# Antibody interface edits against a DUF2283 domain-containing protein

The target was a DUF2283 domain-containing protein from Actinomycetes.

Target sequence: MRTTFDAEADAVYMAPVPEIAPGRSARNEVVETSGGTVVFDFDQAGMLLGVEVLGATNLLSGAFLAGAERIDQQ

Starting antibody Fv, numbered sequentially along each chain: VH: QVQLQQSGAELVRPGTSVKMSCKAAGYGSKRFYMGWIKQRPGHGLEWIGDIYLEDGDTNYNEKFKVKATLTADTSSVTAYMQLSSLTSEDSAIYYCTRTRYGISLYWGQGTLVTVSA VL: DIVMTQSPSSLAMSVGQKVTLSCKSSQSVRDGDQTANYLAWYQQKPGQSPKMLVYFAKHRLSGVPDRFIGSGSGTDFTLTISSVQAEDLADYFCQQALTLPLTFGAGTKLELK

The two are predicted to dock like this:
Amino acid sequence: MRTTFDAEADAVYMAPVPEIAPGRSARNEVVETSGGTVVFDFDQAGMLLGVEVLGATNLLSGAFLAGAERIDQQ
Amino acid sequence: QVQLQQSGAELVRPGTSVKMSCKAAGYGSKRFYMGWIKQRPGHGLEWIGDIYLEDGDTNYNEKFKVKATLTADTSSVTAYMQLSSLTSEDSAIYYCTRTRYGISLYWGQGTLVTVSA
Amino acid sequence: DIVMTQSPSSLAMSVGQKVTLSCKSSQSVRDGDQTANYLAWYQQKPGQSPKMLVYFAKHRLSGVPDRFIGSGSGTDFTLTISSVQAEDLADYFCQQALTLPLTFGAGTKLELK
């Protein structure tokens, strides 16, 4: 599983590491909370591509975020 | 810092073509759409289309399907837009955007295109 | 295509006043399971690129002041600025993200008296 953190957007993305290239997002299921939003991405076959957490600093612990791969830094 | 870095302003003649670029600097993923948006005074914002950086798949607004061609260089995480058969109506600021769920969290600084005889 | 209609087209306000901007869509921008409204609000200050303020109708992007309040559902949406500040001088655009082509409202220009 690859977990990335974009701190500028306050977004975490969690995706399985597939043996086969993942399909394209075809459908989203959105769960709204008072602290942020969780989005489930599915392909045309209904397979879960990944999960995004918007408002990540409100919904995820600091320890979890510290372990995520930062994608907003060079 | 995630930055969308667009190519510089263009002053071009009617009937020619122009190609502009947008590079996603500082971003560690290619699994996103790069969108393109036209802004003219009095016409607001118009979505031209987008391109998926990982595989080059495109979606076009039918209004721009003949005018614009979207391409990408996956290795450099750079999207390109070519505008053909330029007229004065193509004079605008063109933004690239990184889109997620159809919404644009990051915007480039814009590329001004001026079409002048 | 979903048509986005914003009103008013322009508005002049004094610092500290409450501002309400309207955005109406020609079709519902709520998904078929009615979990979210695919509507965003952007601010564009003079000479700058647009910046997102609100996503999914009501969620402020990190760093956006809490005076910006998105609300509404289905076809009728508002952006409220509870106490306008000088730096809020800008154009404000709504955008639907439910269907392609993505479409924007024509914008509301906020000016200060």

All structures and changes in binding were computed, and none was measured.

## Heavy-chain D55I

Heavy-chain Asp55, in CDR-H2, formed a salt bridge with target Arg24. Replacing it with isoleucine was predicted to be advantageous, and this became the working design. Ile55 packed against target Gly23 and Arg24, while heavy-chain Tyr33 gained hydrogen bonds to Arg24 and the Ser25 backbone. Nonpolar packing apparently served this target loop better than the lost charge pair.

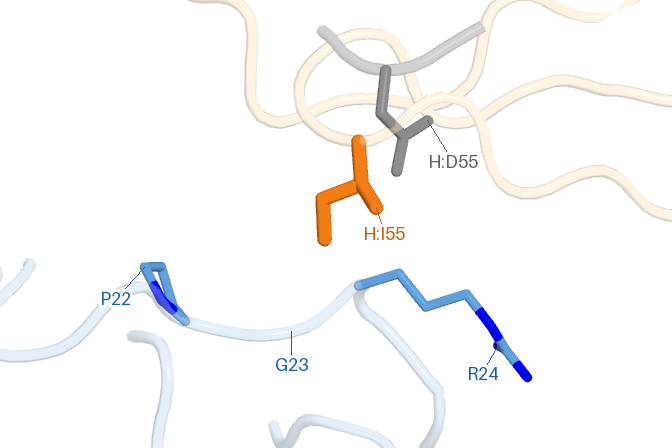
Heavy-chain D55I beside target Gly23 and Arg24, with the old side chain gray, the new one orange and target residues blue. In every panel, a dashed line is a polar contact in that particular model; the description keeps to bonds found in a majority of the models.

## Heavy-chain Y52N+R100K

Heavy-chain Tyr52 lay against target Arg24 and Ser25, while Arg100 in CDR-H3 packed on target Tyr13 and paired with Glu52. Together the edits were predicted to be severely damaging. The antibody could not be placed with confidence, so no new contacts could explain the result.

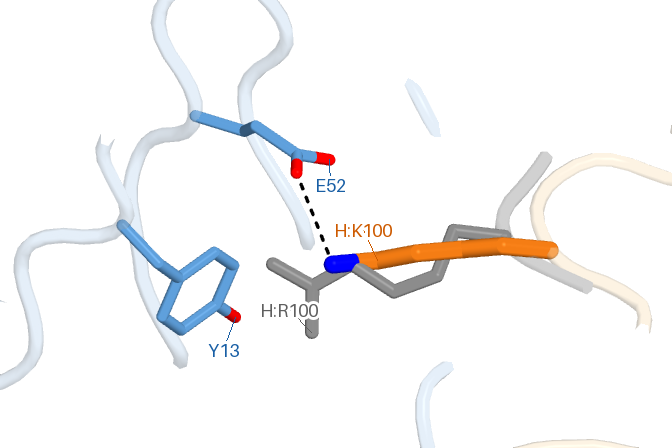
Heavy-chain R100K with target Tyr13 and Glu52.

## Heavy-chain N59H+R100K and light-chain D31K

Heavy-chain Asn59 had no stable target contact, Arg100 was paired with target Glu52, and light-chain Asp31 grazed target Asn28. The combination was predicted to be highly advantageous and became the working design.

Lys100 kept the salt bridge, His59 brushed target Arg24, and Lys31 hydrogen-bonded to the target Asn28 backbone. Reversing the charge at light-chain position 31 may have suited the acidic surroundings, including target Glu29, although no edit was isolated. The presence of R100K here made Y52N the likelier cause of the preceding loss.

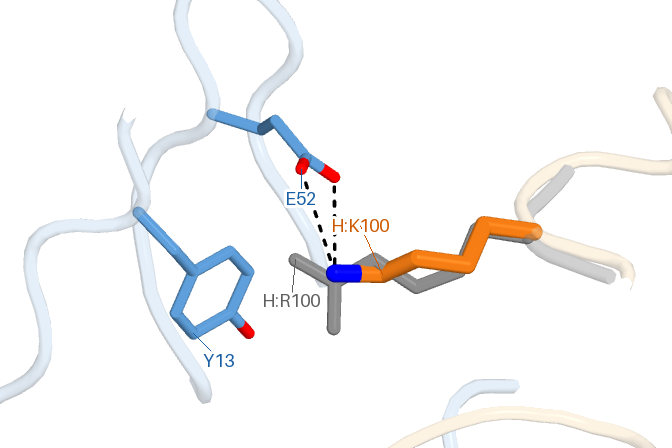
Heavy-chain R100K shown against target Tyr13 and Glu52.

## Heavy-chain L105S+light-chain L61F

Heavy-chain Leu105 packed on target Ala9, which light-chain Leu61 only just reached. The paired edits were predicted to be advantageous and were carried into the working design. Ser105 made no lasting target contact, and Phe61 took over the packing on Ala9. Shrinking one side chain may have made room for the other's ring.

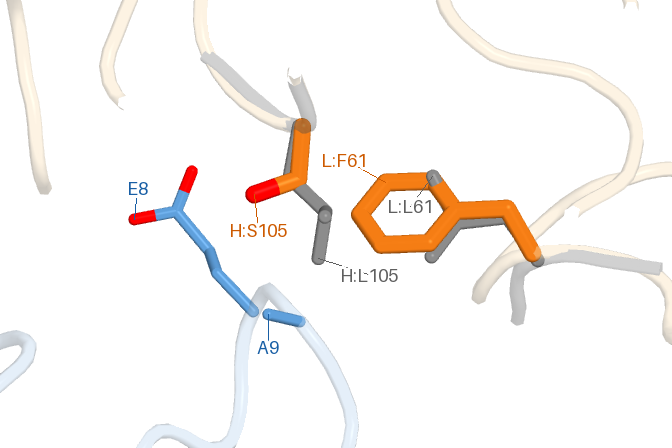
Light-chain L61F and heavy-chain L105S near target Glu8 and Ala9.

## Heavy-chain I55N and light-chain A36H+S62F

Heavy-chain Ile55 covered target Gly23 and Arg24, and light-chain Ala36 met target Val30 and Glu32. Light-chain Ser62 touched target Ala9 and hydrogen-bonded to the Glu8 backbone. Editing all three was predicted to be very damaging.

Asn55 only skimmed its target loop, His36 kept the same partners, and Phe62 packed on target residues 8 to 10 without the hydrogen bond. The added bulk probably failed to compensate for the lost isoleucine packing and serine hydroxyl.

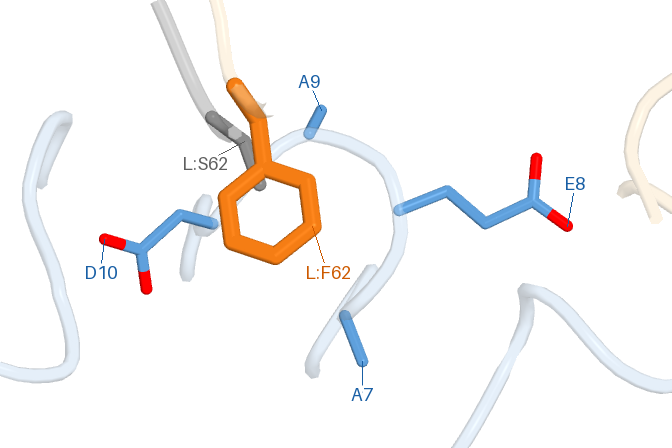
Light-chain S62F alongside target Glu8, Ala9 and Asp10.

## Heavy-chain Y52Q+E54Q

In CDR-H2, Tyr52 rested on target Arg24 and Ser25, and Glu54 lightly touched target Pro22. The two glutamines were predicted to be strongly damaging. Gln54 packed on Pro22, but Gln52 lost steady contact, and heavy-chain Tyr33 lost both hydrogen bonds. This suggested that the Tyr52 ring also supported its neighbor's hold on the loop.

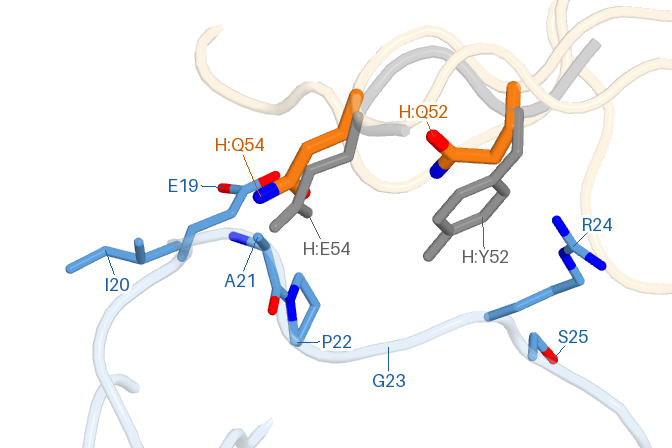
Heavy-chain Y52Q+E54Q beside target Pro22, Arg24 and Ser25.

## Heavy-chain Y52V+I55H

Heavy-chain Tyr52 and Ile55 together covered target Gly23 to Ser25. Exchanging them for valine and histidine was predicted to be highly damaging. Val52 made no stable contact, His55 scarcely reached Arg24, and heavy-chain Tyr33 again lost its bond to that arginine. Valine, although hydrophobic, was probably too short to replace the ring.

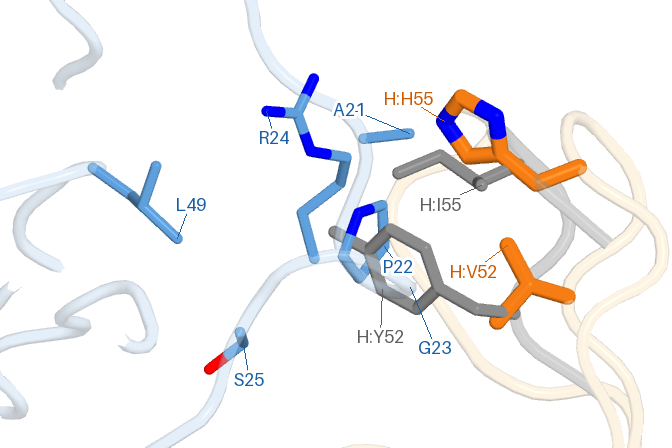
Heavy-chain Y52V+I55H facing target Gly23, Arg24 and Ser25.

## Heavy-chain G26D+Y33R

In CDR-H1, Gly26 shared a backbone hydrogen bond with target Gln74, and Tyr33 bonded to target Arg24 and the Ser25 backbone. The prediction for this pair was severely damaging. Asp26 retained only marginal contact, Arg33 placed a positive charge beside Arg24, and heavy-chain Val2 lost its contacts with target Glu8 and Asp72. Charge repulsion and the loss of glycine's backbone freedom were both plausible causes.

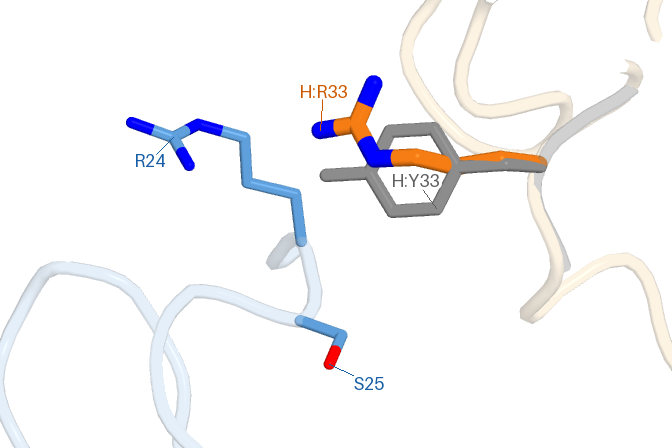
Heavy-chain Y33R next to target Arg24 and Ser25.

## Heavy-chain H59N+Y101H and light-chain N37Q

Heavy-chain Tyr101 packed across target Asn28, Val39, Asp41 and Glu52, hydrogen-bonding to the last. Heavy-chain His59 and light-chain Asn37 grazed target Arg24 and Glu32, respectively. This design was predicted to be damaging.

His101 kept the hydrogen bond but packed only on Val39 and Asp41. Asn59 lost contact, and Gln37 remained peripheral. The smaller ring's poorer coverage of the target strands was a likely, though unisolated, cause.

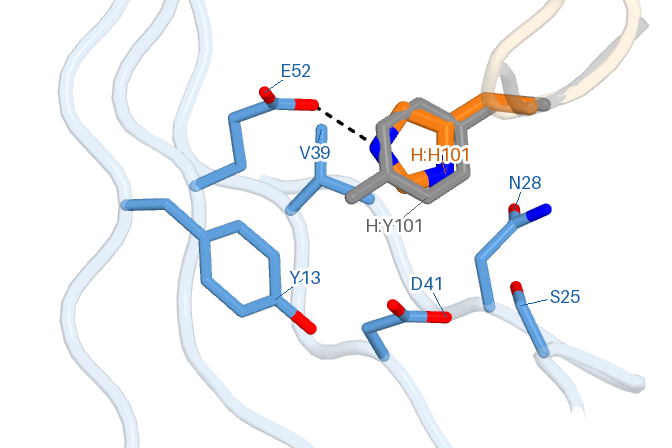
Heavy-chain Y101H over target Asn28, Val39, Asp41 and Glu52.

## Heavy-chain Y33Q

Heavy-chain Tyr33 packed on target Ser25 in addition to making its two hydrogen bonds. Glutamine at this position was predicted to be damaging. Gln33 made neither bond and hardly met Ser25. Since it introduced no charge, the loss suggested that tyrosine's reach and rigid ring mattered in themselves.

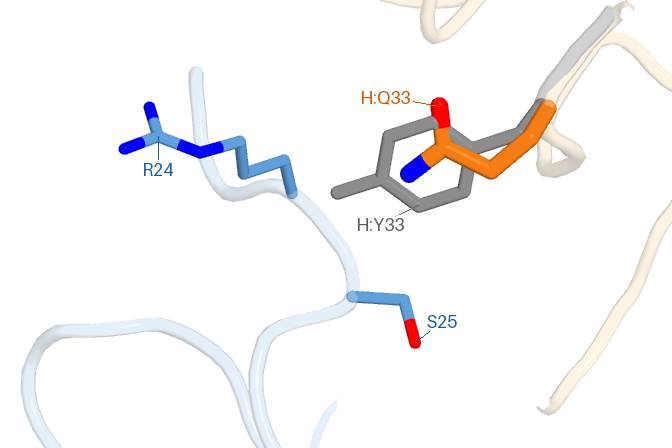
Heavy-chain Y33Q near target Arg24 and Ser25.

## Heavy-chain H59N

Heavy-chain His59 had only glancing contact with target Arg24. Restoring the original asparagine was predicted to be tolerated, leaving the working design unchanged. Asn59 had no steady target partner. The histidine therefore probably contributed little to the earlier gain, which pointed instead to heavy-chain R100K, light-chain D31K or both.

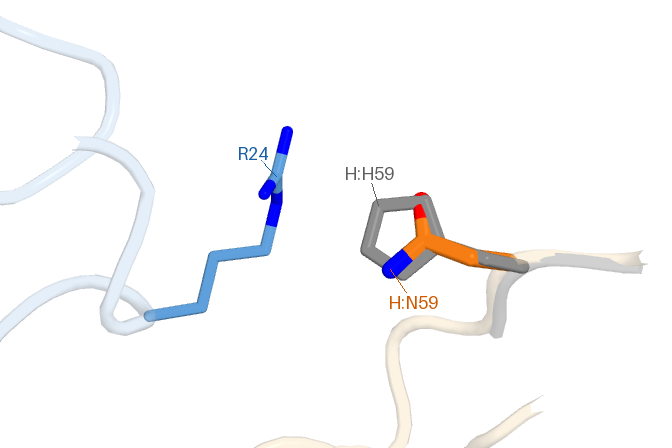
Heavy-chain H59N with target Arg24.

## Heavy-chain R31L+H59K and light-chain Q34V

Heavy-chain Arg31 packed on target Pro22 and bonded to the Leu49 backbone, while His59 brushed target Arg24. Light-chain Gln34 hydrogen-bonded to target Glu29 and the Val30 backbone. These edits were jointly predicted to be damaging.

Leu31 packed on target Tyr13 instead, Lys59 lacked stable contact, and Val34 just reached Val30. Neither aliphatic replacement could make side-chain hydrogen bonds, which may explain the loss.

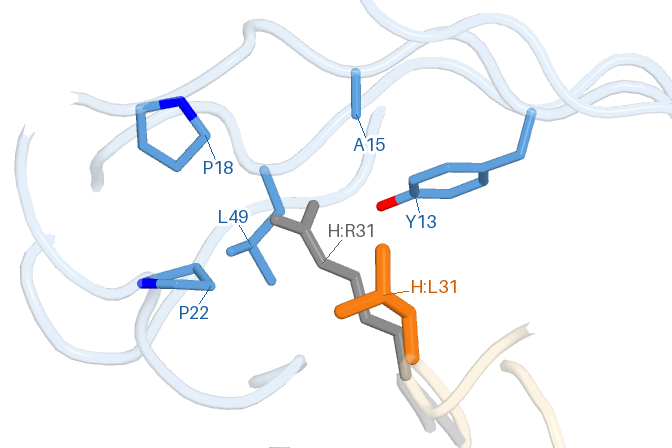
Heavy-chain R31L among target Tyr13, Pro22 and Leu49.

## Heavy-chain S29M

Heavy-chain Ser29 sat at the margin of target Ile71. Methionine was predicted to be tolerated but was not retained. It made only faint contact with target Arg2, Thr4 and Ile71, apparently finding no pocket to fill.

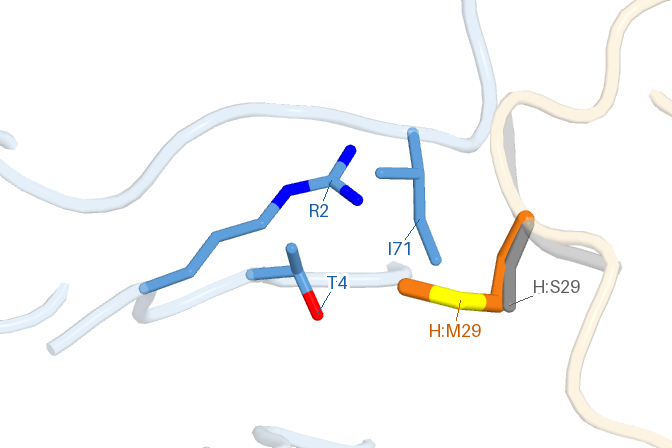
Heavy-chain S29M near target Arg2, Thr4 and Ile71.

## Heavy-chain Y52I+K100I

Heavy-chain Tyr52 packed on target Arg24 and Ser25, and Lys100 formed the salt bridge to target Glu52. Introducing isoleucine at both sites was predicted to be strongly damaging. Ile52 packed only on target Gly23, and Ile100 scarcely touched Glu52. Heavy-chain Arg31 paired with that glutamate instead, but this apparently could not offset losing the ring and the lysine.

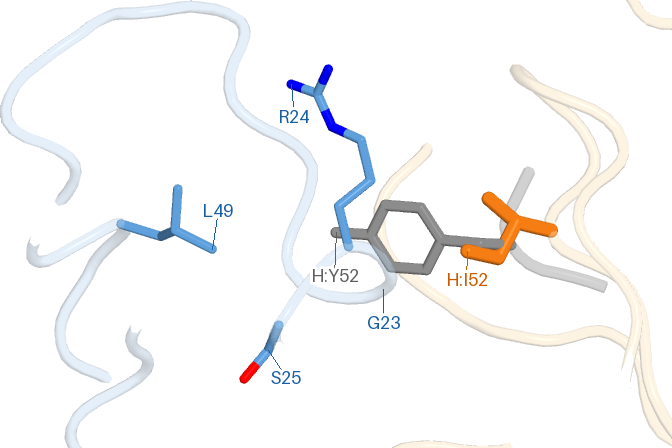
Heavy-chain Y52I beside target Gly23, Arg24 and Ser25.

## Heavy-chain Y52K+H59W

Heavy-chain Tyr52 and His59 both faced target Arg24, the former closely and the latter loosely. Predictions rated their replacement as very damaging. Lys52 only skimmed target residues 23 to 25, and Trp59 found no stable contact. Loss of the tyrosine's packing was again the likely cause, perhaps compounded by a positive charge near Arg24.

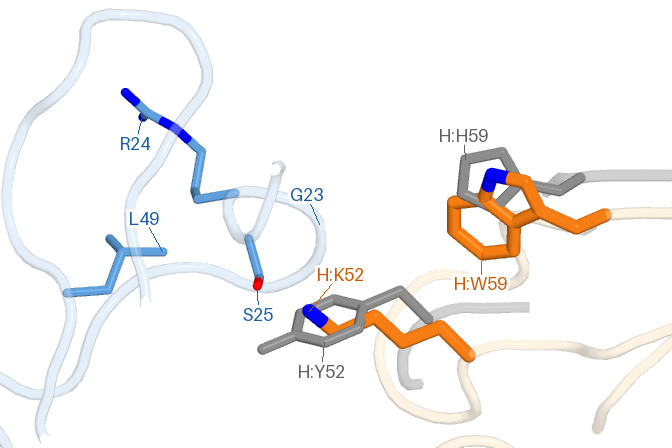
Heavy-chain Y52K+H59W facing target Gly23, Arg24 and Ser25.

## Heavy-chain R31K

Heavy-chain Arg31 contacted target Pro22 and the Leu49 backbone. The change to lysine was predicted to be tolerated and was not carried forward. Lys31 formed a salt bridge with target Glu19, which heavy-chain Glu54 also approached. The new attraction may have been balanced by that repulsion and the lost arginine contacts.

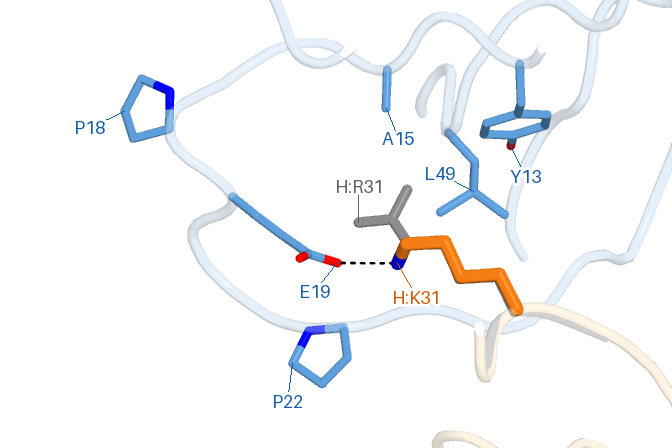
Heavy-chain R31K among target Glu19, Pro22 and Leu49.

## The resulting design and the target's preferences

The best design combined heavy-chain D55I+N59H+R100K+L105S with light-chain D31K+L61F. These edits were predicted to be highly advantageous relative to the starting antibody, and the interface was modelled with confidence.

Final sequence: VH: QVQLQQSGAELVRPGTSVKMSCKAAGYGSKRFYMGWIKQRPGHGLEWIGDIYLEIGDTHYNEKFKVKATLTADTSSVTAYMQLSSLTSEDSAIYYCTRTKYGISSYWGQGTLVTVSA VL: DIVMTQSPSSLAMSVGQKVTLSCKSSQSVRKGDQTANYLAWYQQKPGQSPKMLVYFAKHRFSGVPDRFIGSGSGTDFTLTISSVQAEDLADYFCQQALTLPLTFGAGTKLELK

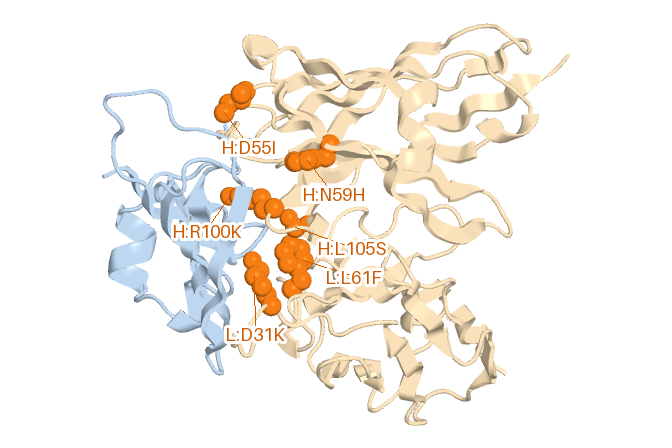
The final complex, with the target pale blue, the antibody pale orange and side chains differing from the start as orange spheres.

At the target's Gly23 to Ser25 loop, the predictions favored tyrosines at heavy-chain positions 33 and 52 and nonpolar Ile55, with Asp57 supplying the salt bridge to Arg24. Every design lacking Tyr52 fared much worse, although it was never edited alone.

On the target strands, they favored a positive residue at heavy-chain position 100 and broad packing by Tyr101 around target Glu52. Light-chain Lys31 and Gln34 supplied hydrogen bonds along target Asn28 to Val30. Near target Glu8 and Ala9, the preferred arrangement was aromatic light-chain Phe61 with small, polar light-chain Ser62 and heavy-chain Ser105. Backbone bonds from heavy-chain Gln1, Gly26 and Gly28 held the target's C-terminal tail. Most of these preferences were inferred from combined edits.

Heavy-chain positions 29 and 59 appeared permissive, and position 31 accepted either arginine or lysine. The predictions argued against replacing the interface tyrosines with smaller or flexible side chains, placing positive charge against target Arg24, and trading hydrogen bonds or the Glu52 salt bridge for nonpolar bulk.